Side-chain swaps in a minibinder against an Acidobacteriota DUF4259 protein

The binder covers a surface where the target's N-terminal loop and the helix after it meet a helical stretch near the C-terminus. Tryptophan, leucine and alanine form a nonpolar patch there, bordered by acidic side chains. The target is a DUF4259 domain-containing protein from Acidobacteriota, possibly a single domain of it, and the binder has 72 residues.

Target sequence: MAGWGTGSFENEDAQAWLPQLSSLSIENLRPLLSRAADNEEYLEAPEAGVAVAAAEAIAALKGEPAALTPKQISDWALETKSEPVSITALTHLAHRAVQRVRTNSELKDLWLEADGLNEWSANLRDLEKRLAD

Starting binder: PTVEEEIAELKWIIRELIKLNIRAFPLEREVAAQGDSRENRAIRAALLEVMAEASYLISLTRMRLARAKRRQ

This is the structural model for those sequences.
Amino acid sequence: MAGWGTGSFENEDAQAWLPQLSSLSIENLRPLLSRAADNEEYLEAPEAGVAVAAAEAIAALKGEPAALTPKQISDWALETKSEPVSITALTHLAHRAVQRVRTNSELKDLWLEADGLNEWSANLRDLEKRLAD
Amino acid sequence: PTVEEEIAELKWIIRELIKLNIRAFPLEREVAAQGDSRENRAIRAALLEVMAEASYLISLTRMRLARAKRRQ
Repeated sequence: MAGWGTGSFENEDAQAWLPQLSSLSIENLRPLLSRAADNEEYLEAPEAGVAVAAAEAIAALKGEPAALTPKQISDWALETKSEPVSITALTHLAHRAVQRVRTNSELKDLWLEADGLNEWSANLRDLEKRLAD
Repeated sequence: PTVEEEIAELKWIIRELIKLNIRAFPLEREVAAQGDSRENRAIRAALLEVMAEASYLISLTRMRLARAKRRQ
């Protein structure tokens, strides 16, 4: 997929990351989300885009997938549901990561500068709702 | 130019190309919604080509950025 749309997977960073998801455990997502949520340095667009895609995987695992969910996410969520682990802390972390991307990141700055902030932000607010307990 | 200046320039180029893609995407969608005339097909093809070329250039420029960061 070419181009940069407002959806969580409508960018090349998310698309490049998705094939790797099949080899990742729940715990492999934690550092991606933690860096996006908690790193005090400027959050650059590639890392922000991957963090949003990882948060979508958590939302899908929680039973709250995006309306148009890539097969890689659906497959990962089904396989991962067999693991006997609580995802409450990871869901909270994902929520904080998405909030950070939406409010303070290079990705936010790019969408603001291109006059697309409102629609892009609306996608992320929807994801935050799906991650809210 | 210094390594620092090269890195700053490469980052600027990548950001401009991403913004071009961001602006082209909704315009392509708007033209698609207007119907399937010959003119609309030509405009959409041109926009898709611009987006594809921008994505390619982003990829190449990111490779150069990675190399420059290793020399820093």

The binder's first helix sets I18, I22 and F25 against the patch formed by target W4, L110, W111 and A114, while its second helix reaches target D13. All structures and effects on binding here are computational predictions, not measurements. Each mutant is built on and compared with the baseline, the best design so far. Swapped residues always belong to the binder, and their contact partners to the target.

Mutant 1. K19I and R23E replace two basic residues in the first helix. K19 lies against target L110 and forms a salt bridge with E113, while R23 hydrogen-bonds to the E113 backbone and rests on A114. The predicted effect is strongly negative. I19 touches L110 and E113 but cannot pair with a charge, E23 finds no steady partner, and binder E16 now sits near target E113. Making the binder more acidic beside this glutamate probably trades attraction for repulsion.

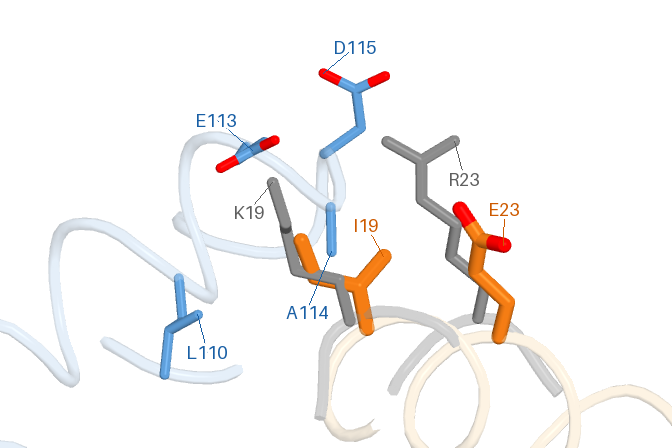
K19I and R23E near target L110, E113, A114 and D115, with old side chains in gray, new ones in orange and target residues in blue. Dashes in these pictures mark polar contacts in a single prediction; the text goes by what most predictions agree on, which may be fewer bonds.

Mutant 2. R15M and R23W alter the first helix, and A52L and K69I the second. R15 pairs with target E106 and leans on L110, R23 holds the E113 backbone, and A52 and K69 only graze A2 and E44, respectively. The result is a large negative predicted effect, with no reliable placement of the binder. Removing three positive charges opposite an acidic surface is a plausible cause, although the swaps cannot be separated.

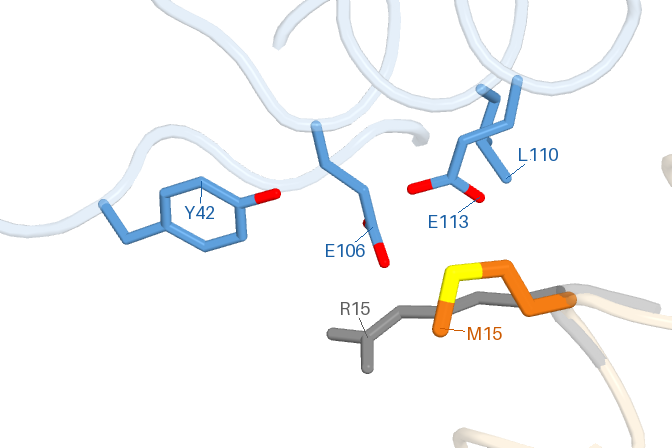
R15M, overlaid on the baseline pose, near target Y42, E106, L110 and E113.

Mutant 3. R23S shortens the side chain that reaches target E113 and A114, and R62V replaces the second helix's salt bridge partner for D13. Together they have a strongly negative predicted effect, and the binding mode becomes uncertain. Serine and valine are short and uncharged, so the binder may lose an anchor on each helix.

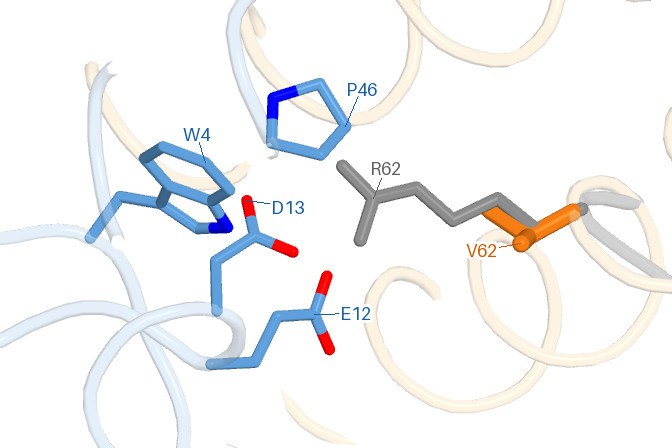
R62V, overlaid on the baseline pose, near target W4, E12, D13 and P46.

Mutant 4. R15I removes the charge paired with target E106, and I22R puts one where isoleucine nestles among W4, L110, W111 and A114. The predicted effect is sharply negative. The binder shifts: R22 reaches the D115 backbone and pairs with E119, I15 meets L110, E113 and A114, and binder K11 switches from E44 to E106. Binder I18 and K19 both leave L110. The new salt bridges apparently do not make up for disturbing the nonpolar center.

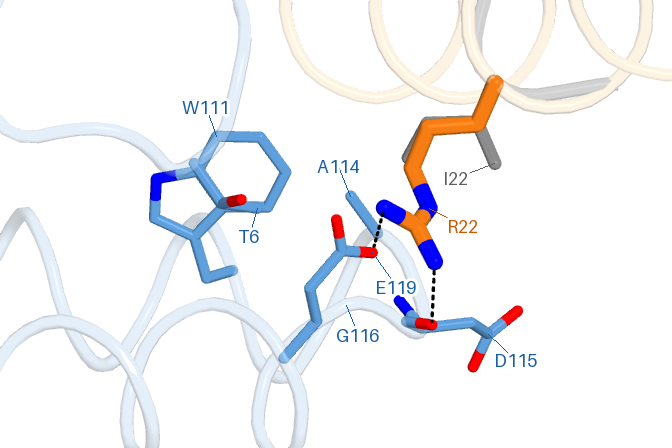
I22R near target T6, W111, A114, D115, G116 and E119, with the old binder overlaid on the new pose.

Mutant 5. K11R, I18W, K19H and N21L all fall in the first helix. K11 pairs with target E44, I18 lies on W4 and L110, K19 meets L110 and E113, and N21 touches G3 and W4. This set is strongly negative for predicted binding. R11 keeps the E44 bridge, W18 keeps both partners and L21 stays on W4, but H19 touches E113 without a salt bridge. The pose moves, and binder R23 loses its backbone hydrogen bond. The bulky tryptophan may displace the helix, though the lost charge could matter as much.

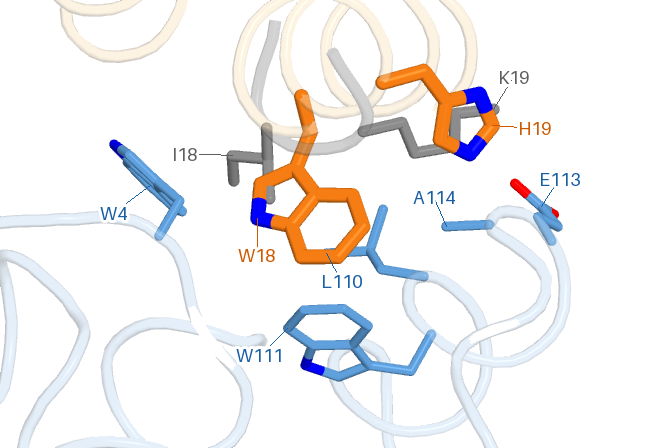
I18W and K19H near target W4, L110, W111, E113 and A114.

Mutant 6. R23W replaces the hydrogen bond donor to the target E113 backbone, and I58T changes a second-helix residue that brushes W4 and E12. The predicted effect is negative by a wide margin. Neither new residue holds a steady contact, and new salt bridges from binder R15 to target E113 and binder R29 to target E10 do not compensate. Tryptophan seems a poor substitute for a flexible, charged side chain here, though I58T may contribute.

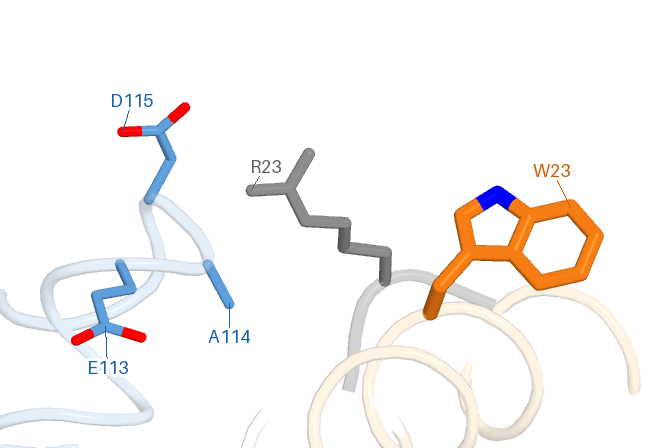
R23W near target E113, A114 and D115.

Mutant 7. I18V trims the residue on target W4 and L110, and N21L changes the one beside G3 and W4. R23N shortens the link to E113, and I58H alters a marginal contact with W4 and E12. A strongly negative predicted effect follows, and no dependable pose emerges. Less nonpolar bulk at 18 and less reach and charge at 23 are both possible causes.

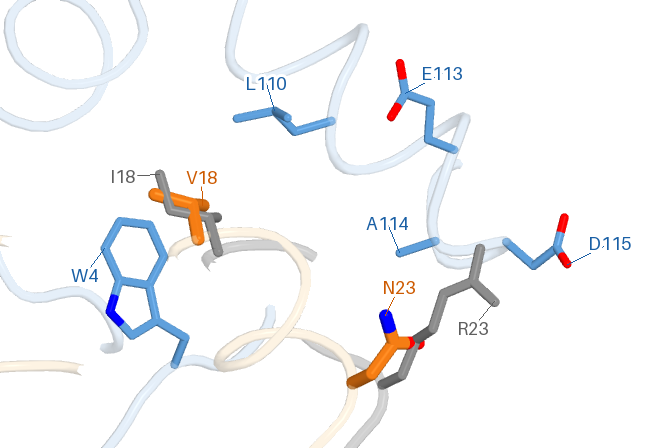
I18V and R23N near target W4, L110, E113, A114 and D115.

Mutant 8. R15Y and R62F put aromatic rings in place of the arginines paired with target E106 and D13. F25E replaces the ring lying on W4 and G5, and I58K adds a charge at the fringe of W4 and E12. For the combination, the predicted effect is heavily negative, leaving the binder's position unresolved. Giving up salt bridges while placing a carboxylate by the nonpolar patch probably mismatches both kinds of surface.

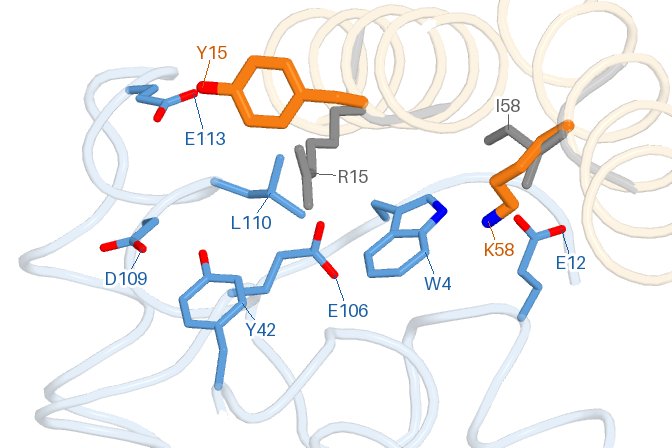
R15Y and I58K, overlaid on the baseline pose, near target W4, E12, E106, L110 and E113.

Mutant 9. K11Y replaces the partner of target E44, and R23I the residue spanning E113 and A114. Their predicted effect is strongly negative, with no trustworthy docking arrangement. Isoleucine has no side-chain hydrogen bond donor, which fits the pattern at position 23, but the tyrosine's share is unknown.

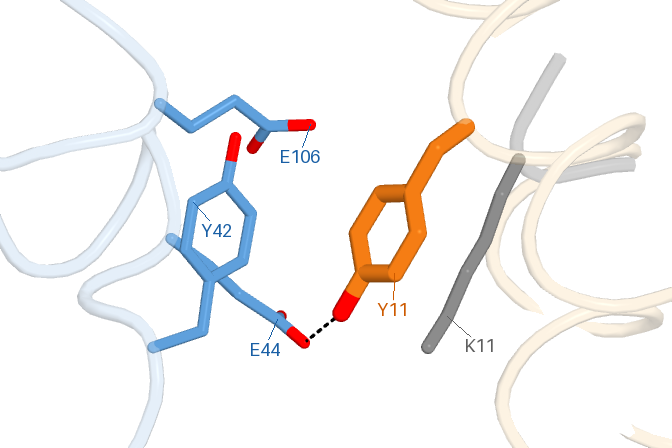
K11Y near target Y42, E44 and E106.

Mutant 10. I13T changes a residue with no steady target contact, N21S the neighbor of target G3 and W4, and R23K the donor to the E113 backbone. S55A changes a second-helix residue that skims A2, G3 and E12. The predicted effect is neutral, and the swaps are not kept. S21 hydrogen-bonds to the W4 backbone, A55 touches E12, and K23 rests on A114 without the E113 bond. A long, positive side chain at 23 may therefore matter more than that particular bond, unless the serine makes up the loss.

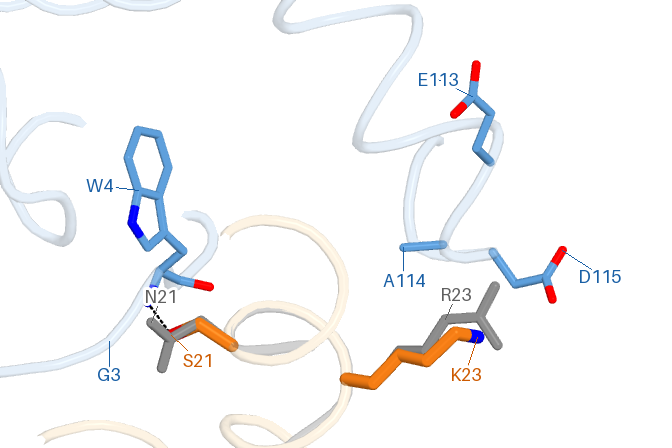
N21S and R23K near target G3, W4, E113, A114 and D115.

Mutant 11. P26L in the first helix and E53S in the second replace residues with no steady target contact. The predicted effect is positive, and this mutant becomes the baseline. L26 lightly touches target A114, D115 and G116, while S53 makes no lasting contact. Binder R23 gains a salt bridge with D115, and F25 extends to T6 and W111. Removing a helical proline may let this segment seat better, and losing a glutamate may suit the acidic target, but neither swap is tested alone.

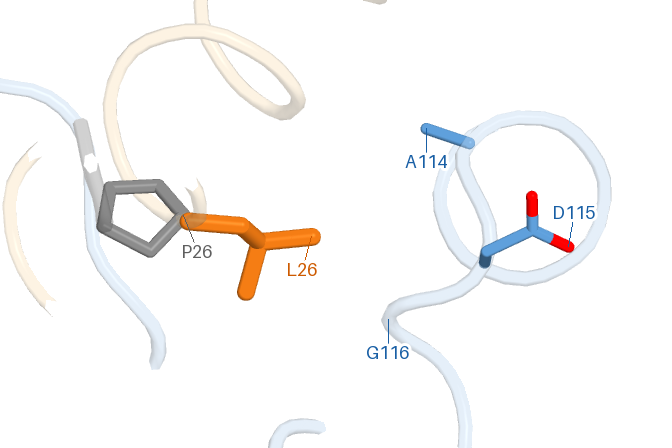
P26L near target A114, D115 and G116.

Mutant 12. R15W, K19N and R29A remove the residues that form salt bridges with target E106, E113 and E119 in the new baseline. I22V shrinks the side chain among W4, L110, W111 and A114. The predicted effect is steeply negative, and the complex has no convincing pose. The first helix probably cannot spare both its charge pairing and part of its nonpolar contact.

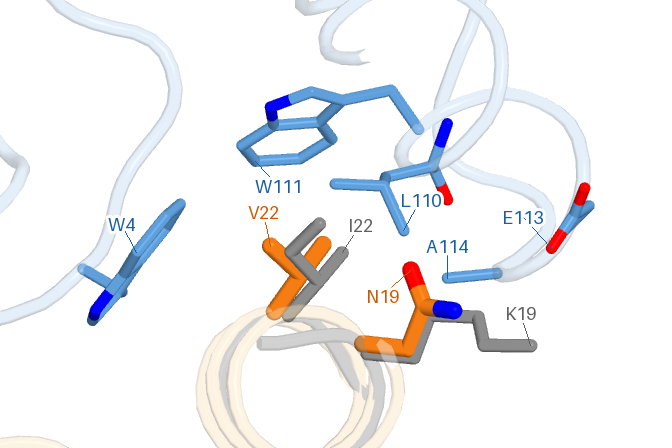
I22V and K19N, overlaid on the baseline pose, near target W4, L110, W111, E113 and A114.

Mutant 13. I18M changes the residue on target W4 and L110, and M51F one that just reaches W4. S55Y replaces a serine now hydrogen-bonded to E12, and R62Q neutralizes the partner of D13. Overall, the predicted effect is strongly negative. M18 keeps its partners and adds A45, F51 has no steady contact, and Y55 touches E12 without the hydrogen bond. Q62 only hydrogen-bonds to D13, and binder R23 loses D115. Weaker charge pairing may be responsible, along with the added bulk on the second helix.

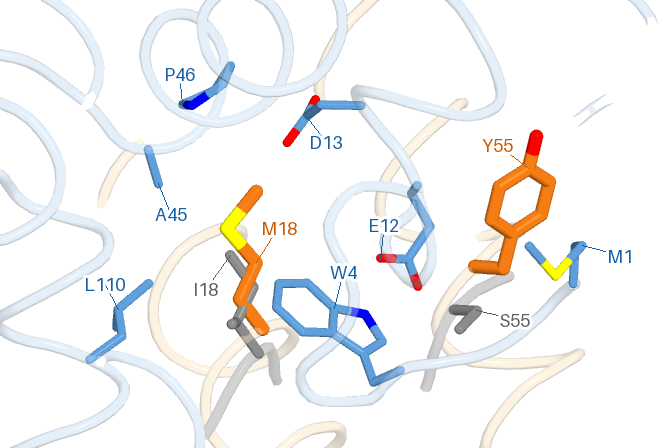
I18M and S55Y near target W4, E12, D13, A45 and L110.

Mutant 14. F25Y adds a hydroxyl to the ring against target W4, G5, T6 and W111, and R38E reverses a second-helix charge with no steady partner. The predicted effect is essentially nil, so the baseline stands. Y25 keeps the same contacts, and E38 stays clear of the target. Either ring appears to serve, and charge seems to matter less away from the interface.

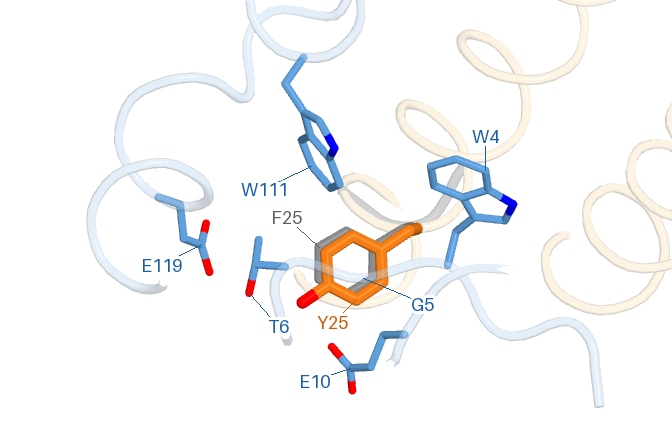
F25Y near target W4, G5, T6 and W111.

Mutant 15. I22M changes the residue set among target W4, L110, W111 and A114, and R62Y replaces the arginine paired with D13. Here the predicted effect is negative. M22 retains those neighbors, while Y62 hydrogen-bonds to D13 and touches P46. Elsewhere, binder R15 leaves L110, I18 leaves W4, and R23 loses D115. Methionine may seat the helix differently, and a neutral hydrogen bond may be a weak replacement for the salt bridge.

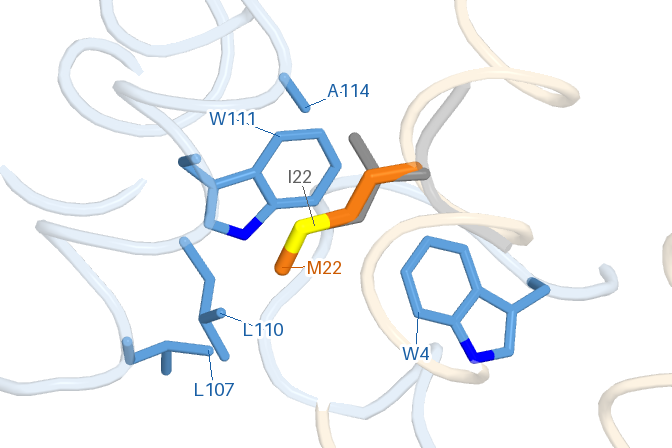
I22M near target W4, L107, L110, W111 and A114.

Mutant 16. K11S removes the partner of target E44, and S55H replaces the serine bonded to E12. The pair is neutral in predicted effect and is not carried forward. S11 has no steady contact, H55 only brushes M1, G3 and E12, and binder R62 gains a salt bridge with E12. The E44 bridge thus looks dispensable, although the new pairing may offset its loss.

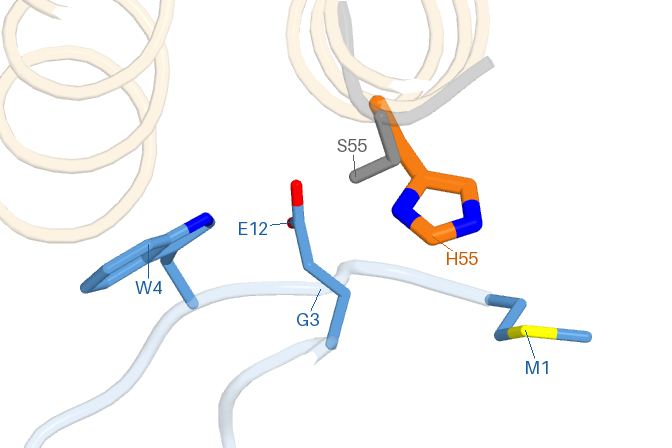
S55H near target M1, G3, W4 and E12.

Mutant 17. E9M and L27Q change first-helix residues without steady target contacts. S55A removes the hydrogen bond to target E12, and R62K exchanges the basic residue paired with D13. The predicted effect is positive, and all four swaps enter the baseline. M9, Q27 and A55 make no steady contact, and binder R23 loses D115, but K62 forms salt bridges with both E12 and D13. Lysine may fit this acidic pair better, although the other swaps, including the loss of another glutamate, could contribute.

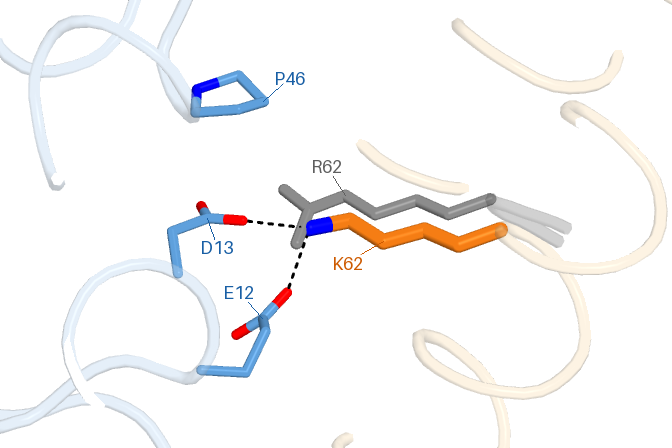
R62K near target E12, D13 and P46.

Mutant 17 is the best design overall, carrying E9M, P26L, L27Q, E53S, S55A and R62K. Its predicted binding is far better than that of the starting design, and its interface is modelled with confidence.

Final binder: PTVEEEIAMLKWIIRELIKLNIRAFLQEREVAAQGDSRENRAIRAALLEVMASAAYLISLTKMRLARAKRRQ

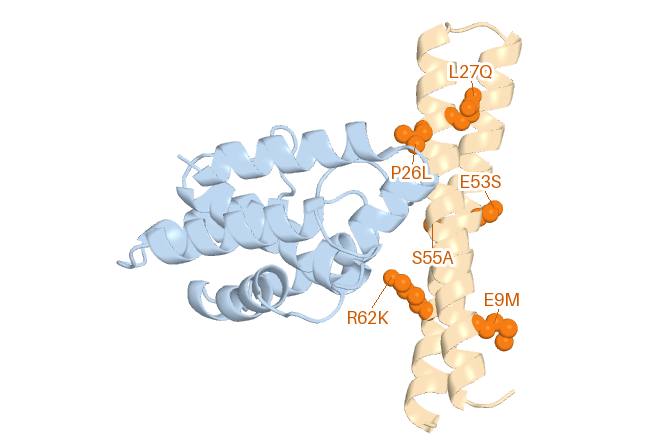
The final complex, with the target in pale blue, the binder in pale orange and side chains that differ from the start as orange spheres.

The predictions favor a nonpolar center flanked by positive charges, though every mutant combines swaps, so each positional preference is an inference. Binder I18 and I22 cover target W4 and L110, with I22 also reaching W111 and A114, and no mutant replacing either matches its baseline. Position 25 suits phenylalanine or tyrosine against target G5, T6 and W111. Leucine rather than proline at 26 accompanies a predicted gain, and the small polar residues asparagine and serine are both tolerated at 21, beside target W4.

Around this center, the predictions favor binder R15 opposite target E106, K19 opposite E113, arginine or lysine at 23 by A114, and a basic residue at 62, lysine in the best design, facing E12 and D13. Binder K11 and S55 appear more forgiving. The changes to avoid are neutral or acidic replacements at 15, 19, 23 and 62, charge at 22 or 25, and reshaping of the two central isoleucines.